# A minibinder for dTDP-4-dehydrorhamnose reductase

The target is a bacterial dTDP-4-dehydrorhamnose reductase.

Target sequence: MTKHRVLVLGASGMAGHMMVRSLRQHKGYEVFGAARRDCPFVTDQLDVSDLTALRETLVRIKPDYVVNLAGALITQCKNEPESGIWLNSCLPHHLANFGREMDFRLIQLSTDCVFSGKAGQYVEDSLRDGDDNYARSKALGEVVNDYDLTIRTSKIGPELKPDGTGLMDWLFKQEGTITGYSQAYWSGVTTLEIARAVPHFIEQNITGLYHFAPSDKISKYELLKLLAEIWERPLEINAYADYKADKSLISTRTDFDYKVPTYREMLVRLKALMDENLDLYPHYNF

Starting binder: GSGPYGIKDGQLILHDPDYGVPYVFSKEKLENVDNLSESQLEFLKRNADDFLEDIDDIEKEVDDKDDKDRLELARKIIKKAKKK

Computed backbone of the complex, before any changes:
């Protein structure tokens, strides 16, 4: 049988490079990466805001799946709302329409930030009550139908660039004493775990909307302690209990056969990968 | 305060929405921009205008003199961080 042709958008980013790397290790996939910036995981330099160039790239590659990991983060959505709306809201729906036209499936990554964190333990049909520009634009970009897949999750992982904006990069810049919220909850995964799950989502033909999260939530305080322990960061970490929020996700679906590992298991596996690839991650002092 | 910021035990606490973590500033940190870590300085620079607006709102509800003095120190240090 012929290989699945997979195009990853945002291929130079935190999730994107890990997706391309992981999928290329599967013999059933031929993997293409698109991004504005060149890196070892990019096969096609592309600004996804250029709809004509995007269409031309899709016509040339003829993917079976498009994994969309491109988007605007909180600061961009606040400062450049038109750009944020285009990337987070409009682009996913254009990709879904292209999928019908060109016969591919969209796999769209969404976020726990569509929820405010007031209620916690959010299920798929919970009200998306996040009220900043990032939350609203990501919510509008959720493609839910019988053909495509939207995965709600949160993620942590290394970046190829030294000035990354993720929590892991933030942690490596800290010294001495920091503070973590002991009553603010998270239920995210590593970028490696998302990448490991995508072949299973494809093989099991999962569509619609899926909450991808570990079975238990973790406080930000405990997450920071776990990260510092595993990466041996010499930090003192204090708890702050007065800030309360719970963005944890619960999946109510039973049609996906996949067990999300514990936080420790995911992070230990991620560290092992980073240790084996020091040439990609020289800016993290292991 | 009602949100992710305020004054507690004589320290200024500011929420970083990008990472979902608090930054905690002692009076010593607020008195001299050179006492800030690089992470603290970058955080204040990134959020300066929002925090200046937030401090104005907090000041309306604060009666304690020491807390008012800390808010004025915070305003000054945020403005200095913005310039660096």

Every structure and binding outcome here comes from computation, not experiment.

## The central loop and neighboring strands

Step 1 is Tyr19Leu. The binder's loop tyrosine lies against target Thr165, Gly166, Leu167 and Trp170, hydrogen-bonding to the Thr165 backbone. The predicted effect is positive, and the change stays. Leucine gives up Thr165 but retains the other neighbors and a backbone bond to target Lys220. Binder Pro4 and Asp18 gain hydrogen bonds, so the smaller hydrophobic residue may let the whole binder settle better.

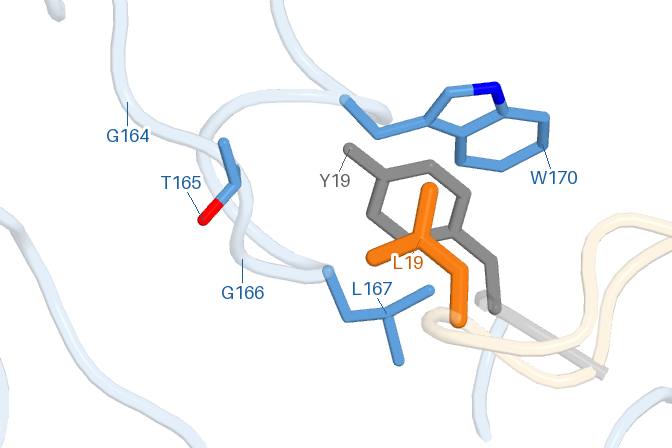
Tyr19Leu, with the old side chain gray, the new one orange, and target residues including Leu167 and Trp170 blue. Only one of the repeated predictions is pictured each time, with dashes for its possible hydrogen bonds; the text goes by what most predictions agree on, which may be fewer bonds.

Step 2 combines Ser2Lys, Gly20Phe and Val21Tyr. Binder Ser2 grazes target Asp242; on strand 3, Gly20 brushes target Tyr181 and Lys220, and Val21 meets target Trp170. The predicted effect is strongly negative. No reliable binding arrangement emerges. The added rings may crowd the interface, but no single change can be blamed.

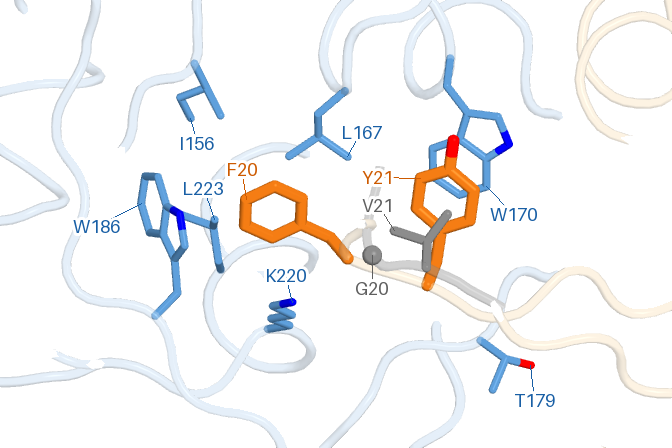
Gly20Phe and Val21Tyr near target Trp170, Thr179 and Lys220.

Step 3, Val21Ile, enlarges the valine resting on target Trp170. The predicted effect is neutral, so valine stays. Isoleucine touches the same ring, its extra carbon apparently adding little, while binder Asp18 loses its bond to target Ile74.

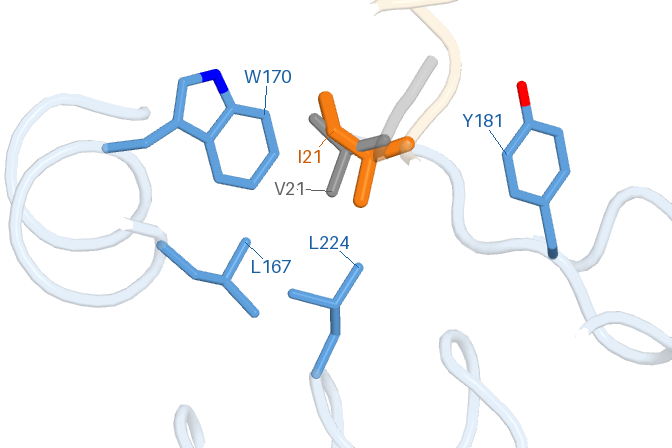
Val21Ile among target Leu167, Trp170, Tyr181 and Leu224.

Step 4, Asp18Tyr, replaces a loop aspartate that hydrogen-bonds to the backbones of target Ile74 and Thr75 and to the Thr75 side chain. It has a negative predicted effect. Tyrosine leans on target Leu73, Ile74 and Thr165, which probably fails to compensate for having no hydrogen bond.

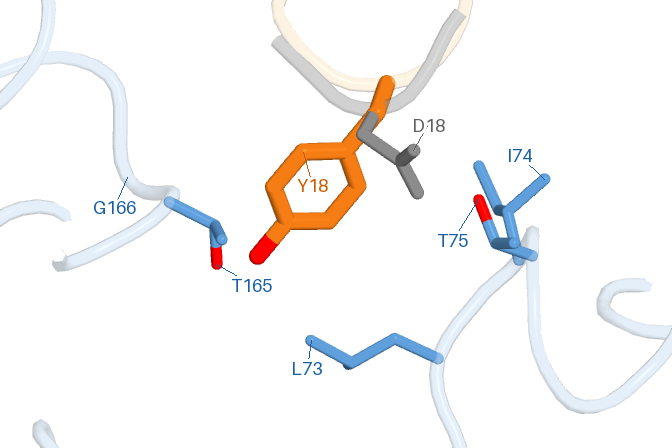
Asp18Tyr beside target Leu73, Ile74, Thr75 and Thr165.

Step 5 makes Tyr23Leu on strand 3, where tyrosine both touches and hydrogen-bonds to target Trp170. The predicted effect is negative. Leucine keeps the contact but cannot supply the bond, a likely cause of the decline. Binder Leu19 also parts from target Leu167.

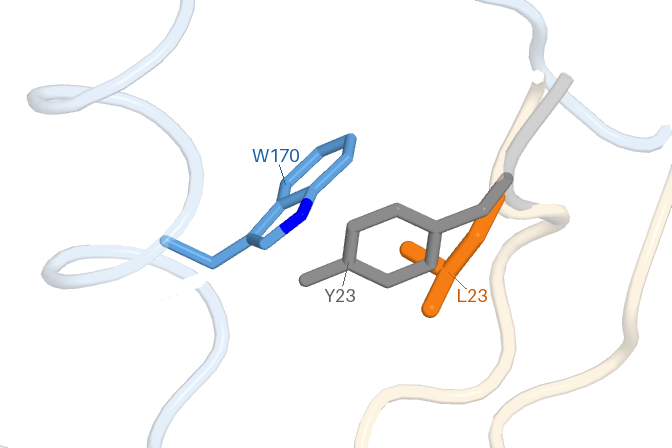
Tyr23Leu next to target Trp170.

Step 6 joins Asp18Glu, Pro22Glu and Ser39Ala. Binder Asp18 holds target Ile74 and Thr75, Pro22 on strand 3 rests against target Thr179 and Tyr181, and Ser39 on helix 2 hydrogen-bonds to target Gln174. Together they have a strongly negative predicted effect. The binder shifts: Glu18 and Ala39 lack their predecessors' bonds, Glu22 bonds to Thr179 but leaves Tyr181, and binder Lys8 loses its salt bridge to target Asp242. Any of these losses could contribute.

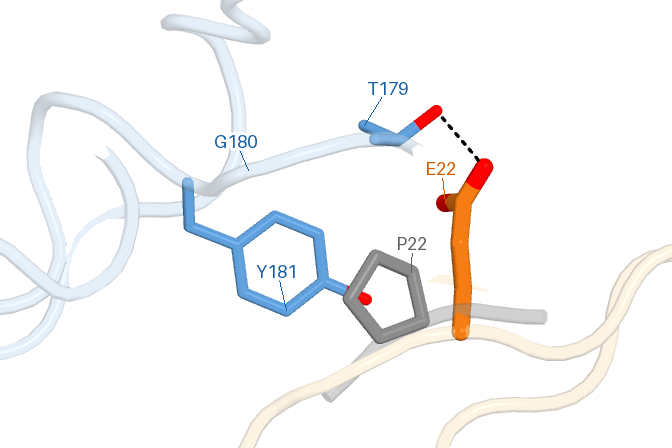
Pro22Glu against target Thr179, Gly180 and Tyr181.

Step 7 is His15Pro on strand 2, where histidine lies against target Tyr181 and hydrogen-bonds to it. The prediction is sharply negative. Proline hardly reaches that tyrosine and, lacking a backbone NH, may also disturb the strand.

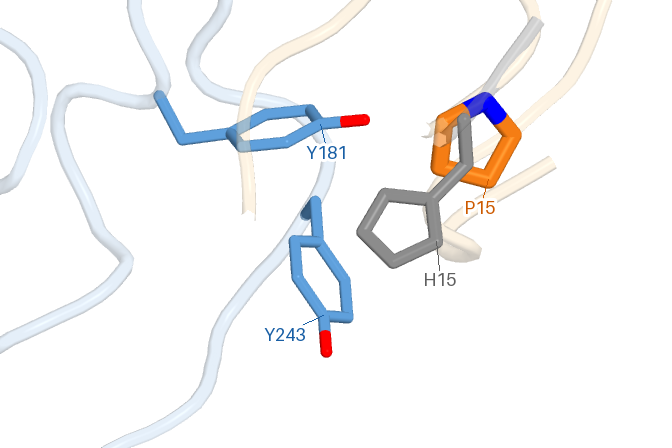
His15Pro near target Tyr181 and Tyr243.

## Around target Tyr181 and Tyr240

Step 8 brings Gly3Lys to the best design so far, which carries only Tyr19Leu. This loop glycine bonds through its backbone to target Tyr240. The predicted effect is positive, and lysine is kept. It only skims target Tyr240, Asp242 and Tyr243, but binder Ser2 gains a hydrogen bond to the target Lys244 backbone. The benefit may come from repositioning the loop or placing positive charge near Asp242.

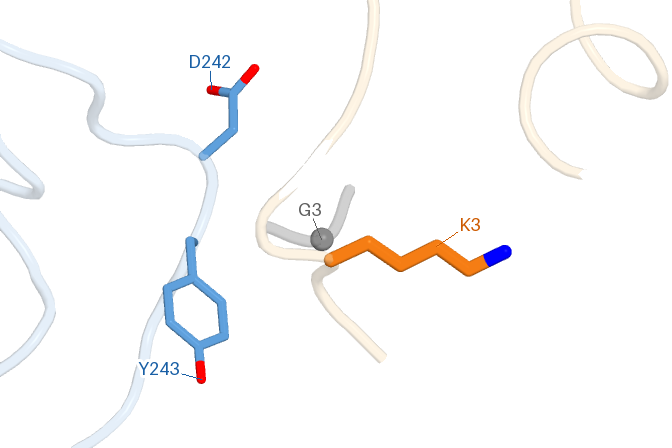
Gly3Lys beside target Asp242 and Tyr243.

Step 9, Pro22Val, replaces the proline now spanning Thr179, Gly180 and Tyr181 on a target strand. A large negative effect is predicted. Valine adds a backbone bond with Thr179 and reaches target Tyr240, but leaves Gly180, while binder Lys8 loses Tyr240. Proline's compact, rigid shape may matter more than the added contacts.

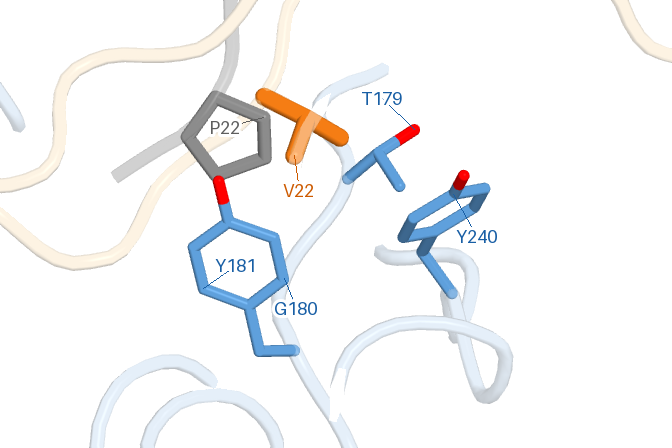
Pro22Val with target Thr179, Gly180, Tyr181 and Tyr240.

Step 10 tries Pro22Met against the same target strand. Again the predicted effect is strongly negative. Methionine also trades target Gly180 for Tyr240, and binder Ser2 and Pro4 lose their hydrogen bonds. Hydrophobic character alone seems unable to replace the ring.

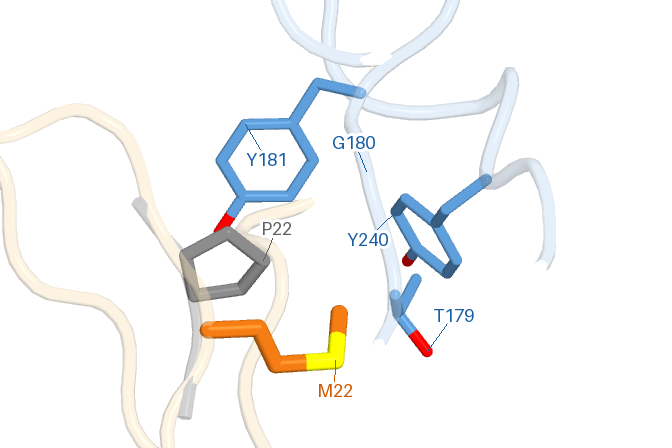
Pro22Met facing target Thr179, Gly180, Tyr181 and Tyr240.

Step 11 combines Asp18Asn, Pro22Ser and Val24Leu. The aspartate bonds to target Ile74 and Thr75, the proline covers the target strand, and the valine touches target Thr179. Their predicted effect is heavily negative. Asparagine keeps the Thr75 side-chain bond but not the backbone bonds, serine bonds to Thr179 but leaves target Gly180, and leucine preserves valine's contact. Proline's removal is a plausible cause, though not isolated here.

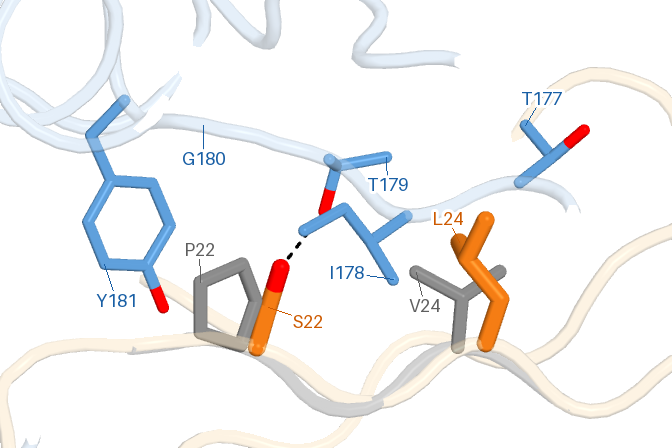
Pro22Ser and Val24Leu along target Thr177 through Tyr181.

## The N-terminal loop

Step 12 makes Ser2Asp, Pro4Thr and Asp9Asn. Binder Ser2 bonds to target Lys244; Pro4 nestles against target Tyr181 and Tyr243, its backbone bonding to Tyr181; Asp9 has no lasting target contact. The predicted effect is strongly negative. Asp2 and Thr4 touch only Tyr243, Asn9 remains unengaged, and binder Asp18 loses its bonds to the target backbone. The loop probably loses its seating, though the changes cannot be separated.

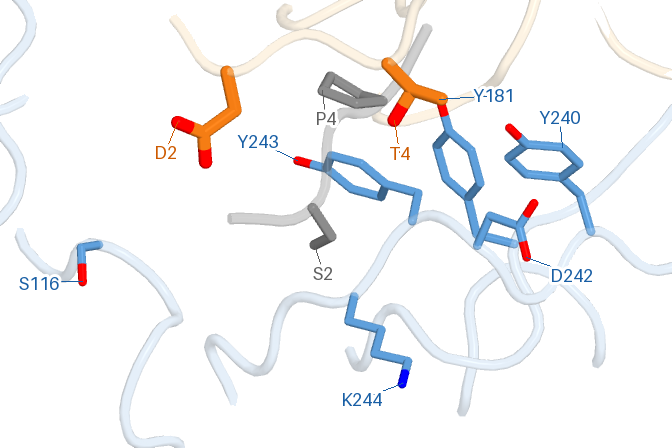
Pro4Thr and Ser2Asp near target Tyr181, Tyr243 and Lys244.

Step 13, Ser2Met, changes only the serine bonded to the target Lys244 backbone. The prediction is essentially unchanged, and serine stays. Methionine merely brushes target Tyr243 and Lys244, suggesting that the bond is dispensable.

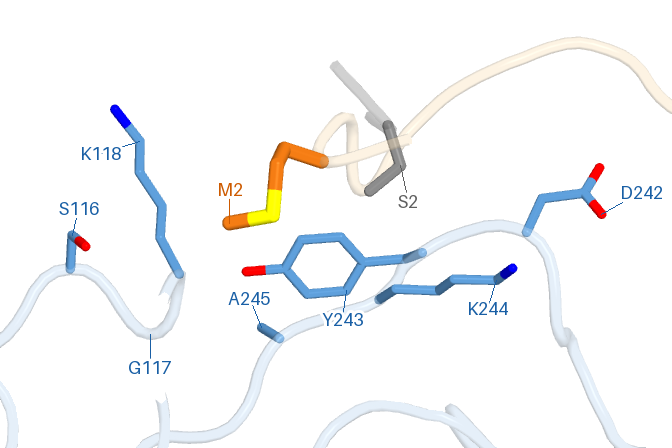
Ser2Met beside target Asp242, Tyr243 and Lys244.

## The binder's loops and helices

Step 14, Asp18His, returns to the aspartate holding target Ile74 and Thr75. Its predicted effect is neutral, and it is not kept. Histidine instead contacts target Leu73 and Thr165 and bonds to the Thr165 backbone. That substitute bond may explain why it fares better than tyrosine.

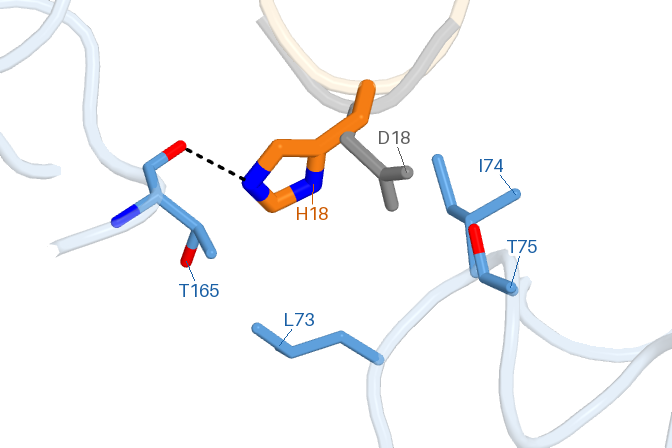
Asp18His among target Leu73, Ile74, Thr75 and Thr165.

Step 15 is Pro4Trp, at the proline seated against target Tyr181 and Tyr243. The predicted effect comes out negative. Tryptophan finds no stable contact, and the salt bridge from binder Lys8 to target Asp242 disappears. The larger side chain probably cannot fit proline's place.

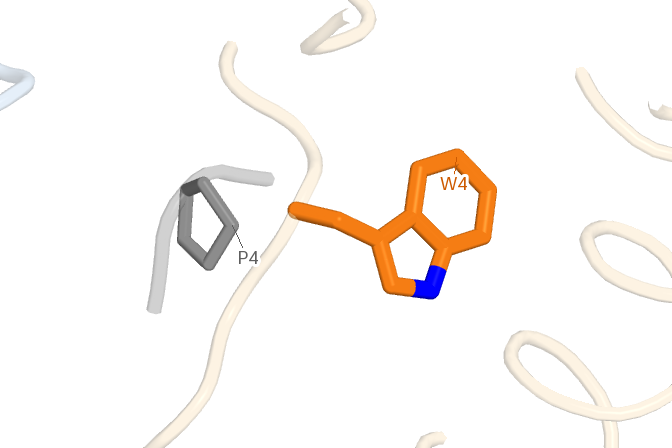
Pro4Trp, with the old binder overlaid on the new pose and no target residue close enough to draw.

Step 16 combines Asp18Glu, Glu42Asn and Ala48Pro. Binder Asp18 bonds to target Ile74 and Thr75, while Glu42 on helix 2 and Ala48 on helix 3 lack persistent target contacts. The predicted effect is positive, and all three are kept. Glutamate preserves aspartate's bonds and also rests against target Leu73 and Ile74. Asn42 and Pro48 stay unengaged, but binder Arg46 reaches Thr75, while binder Val24 leaves target Thr179. Glutamate's longer reach may help, as may an adjustment of the helices; neither is isolated.

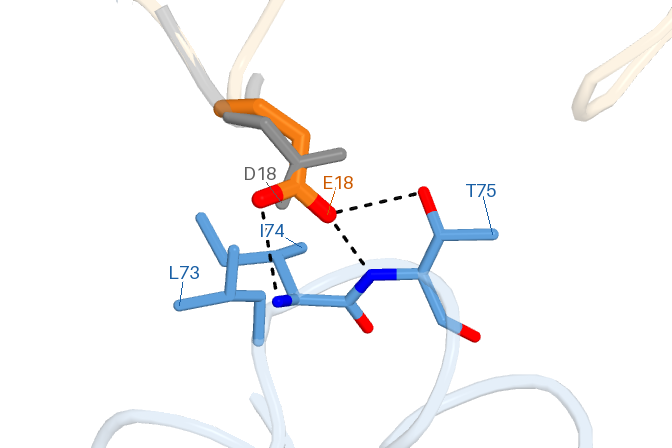
Asp18Glu beside target Leu73, Ile74 and Thr75.

## The whole interface

The best design overall carries Gly3Lys, Asp18Glu, Tyr19Leu, Glu42Asn and Ala48Pro. Relative to the start, the predicted effect is strongly positive, and the interface is modelled with confidence.

Final binder: GSKPYGIKDGQLILHDPELGVPYVFSKEKLENVDNLSESQLNFLKRNPDDFLEDIDDIEKEVDDKDDKDRLELARKIIKKAKKK

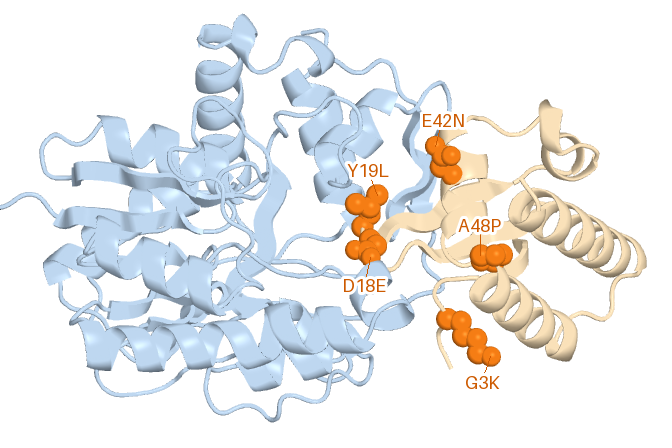
The final complex, with the target pale blue, the binder pale orange and changed side chains as orange spheres.

The predictions favor a binder fitted closely around target Trp170 and Tyr181. Trp170 takes aliphatic side chains at binder positions 19 and 21 and a hydrogen-bonding tyrosine at 23. Tyr181 takes a hydrogen-bonding histidine at binder position 15 and compact prolines at 4 and 22. Binder position 18 favors a side chain that finds a hydrogen bond, such as a carboxylate at the start of the target helix bearing Ile74 and Thr75, and position 3 favors lysine over glycine.

The final model also pairs binder Lys8 with target Asp242, binder Asp50 with target Lys78, and binder Ser39 with target Gln174, though none is tested alone. Within the binder, the predictions argue against replacing Pro22, putting proline at 15 or tryptophan at 4, leaving 18 or 23 without a hydrogen bond, and, less certainly, adding aromatic bulk at 20 and 21 together.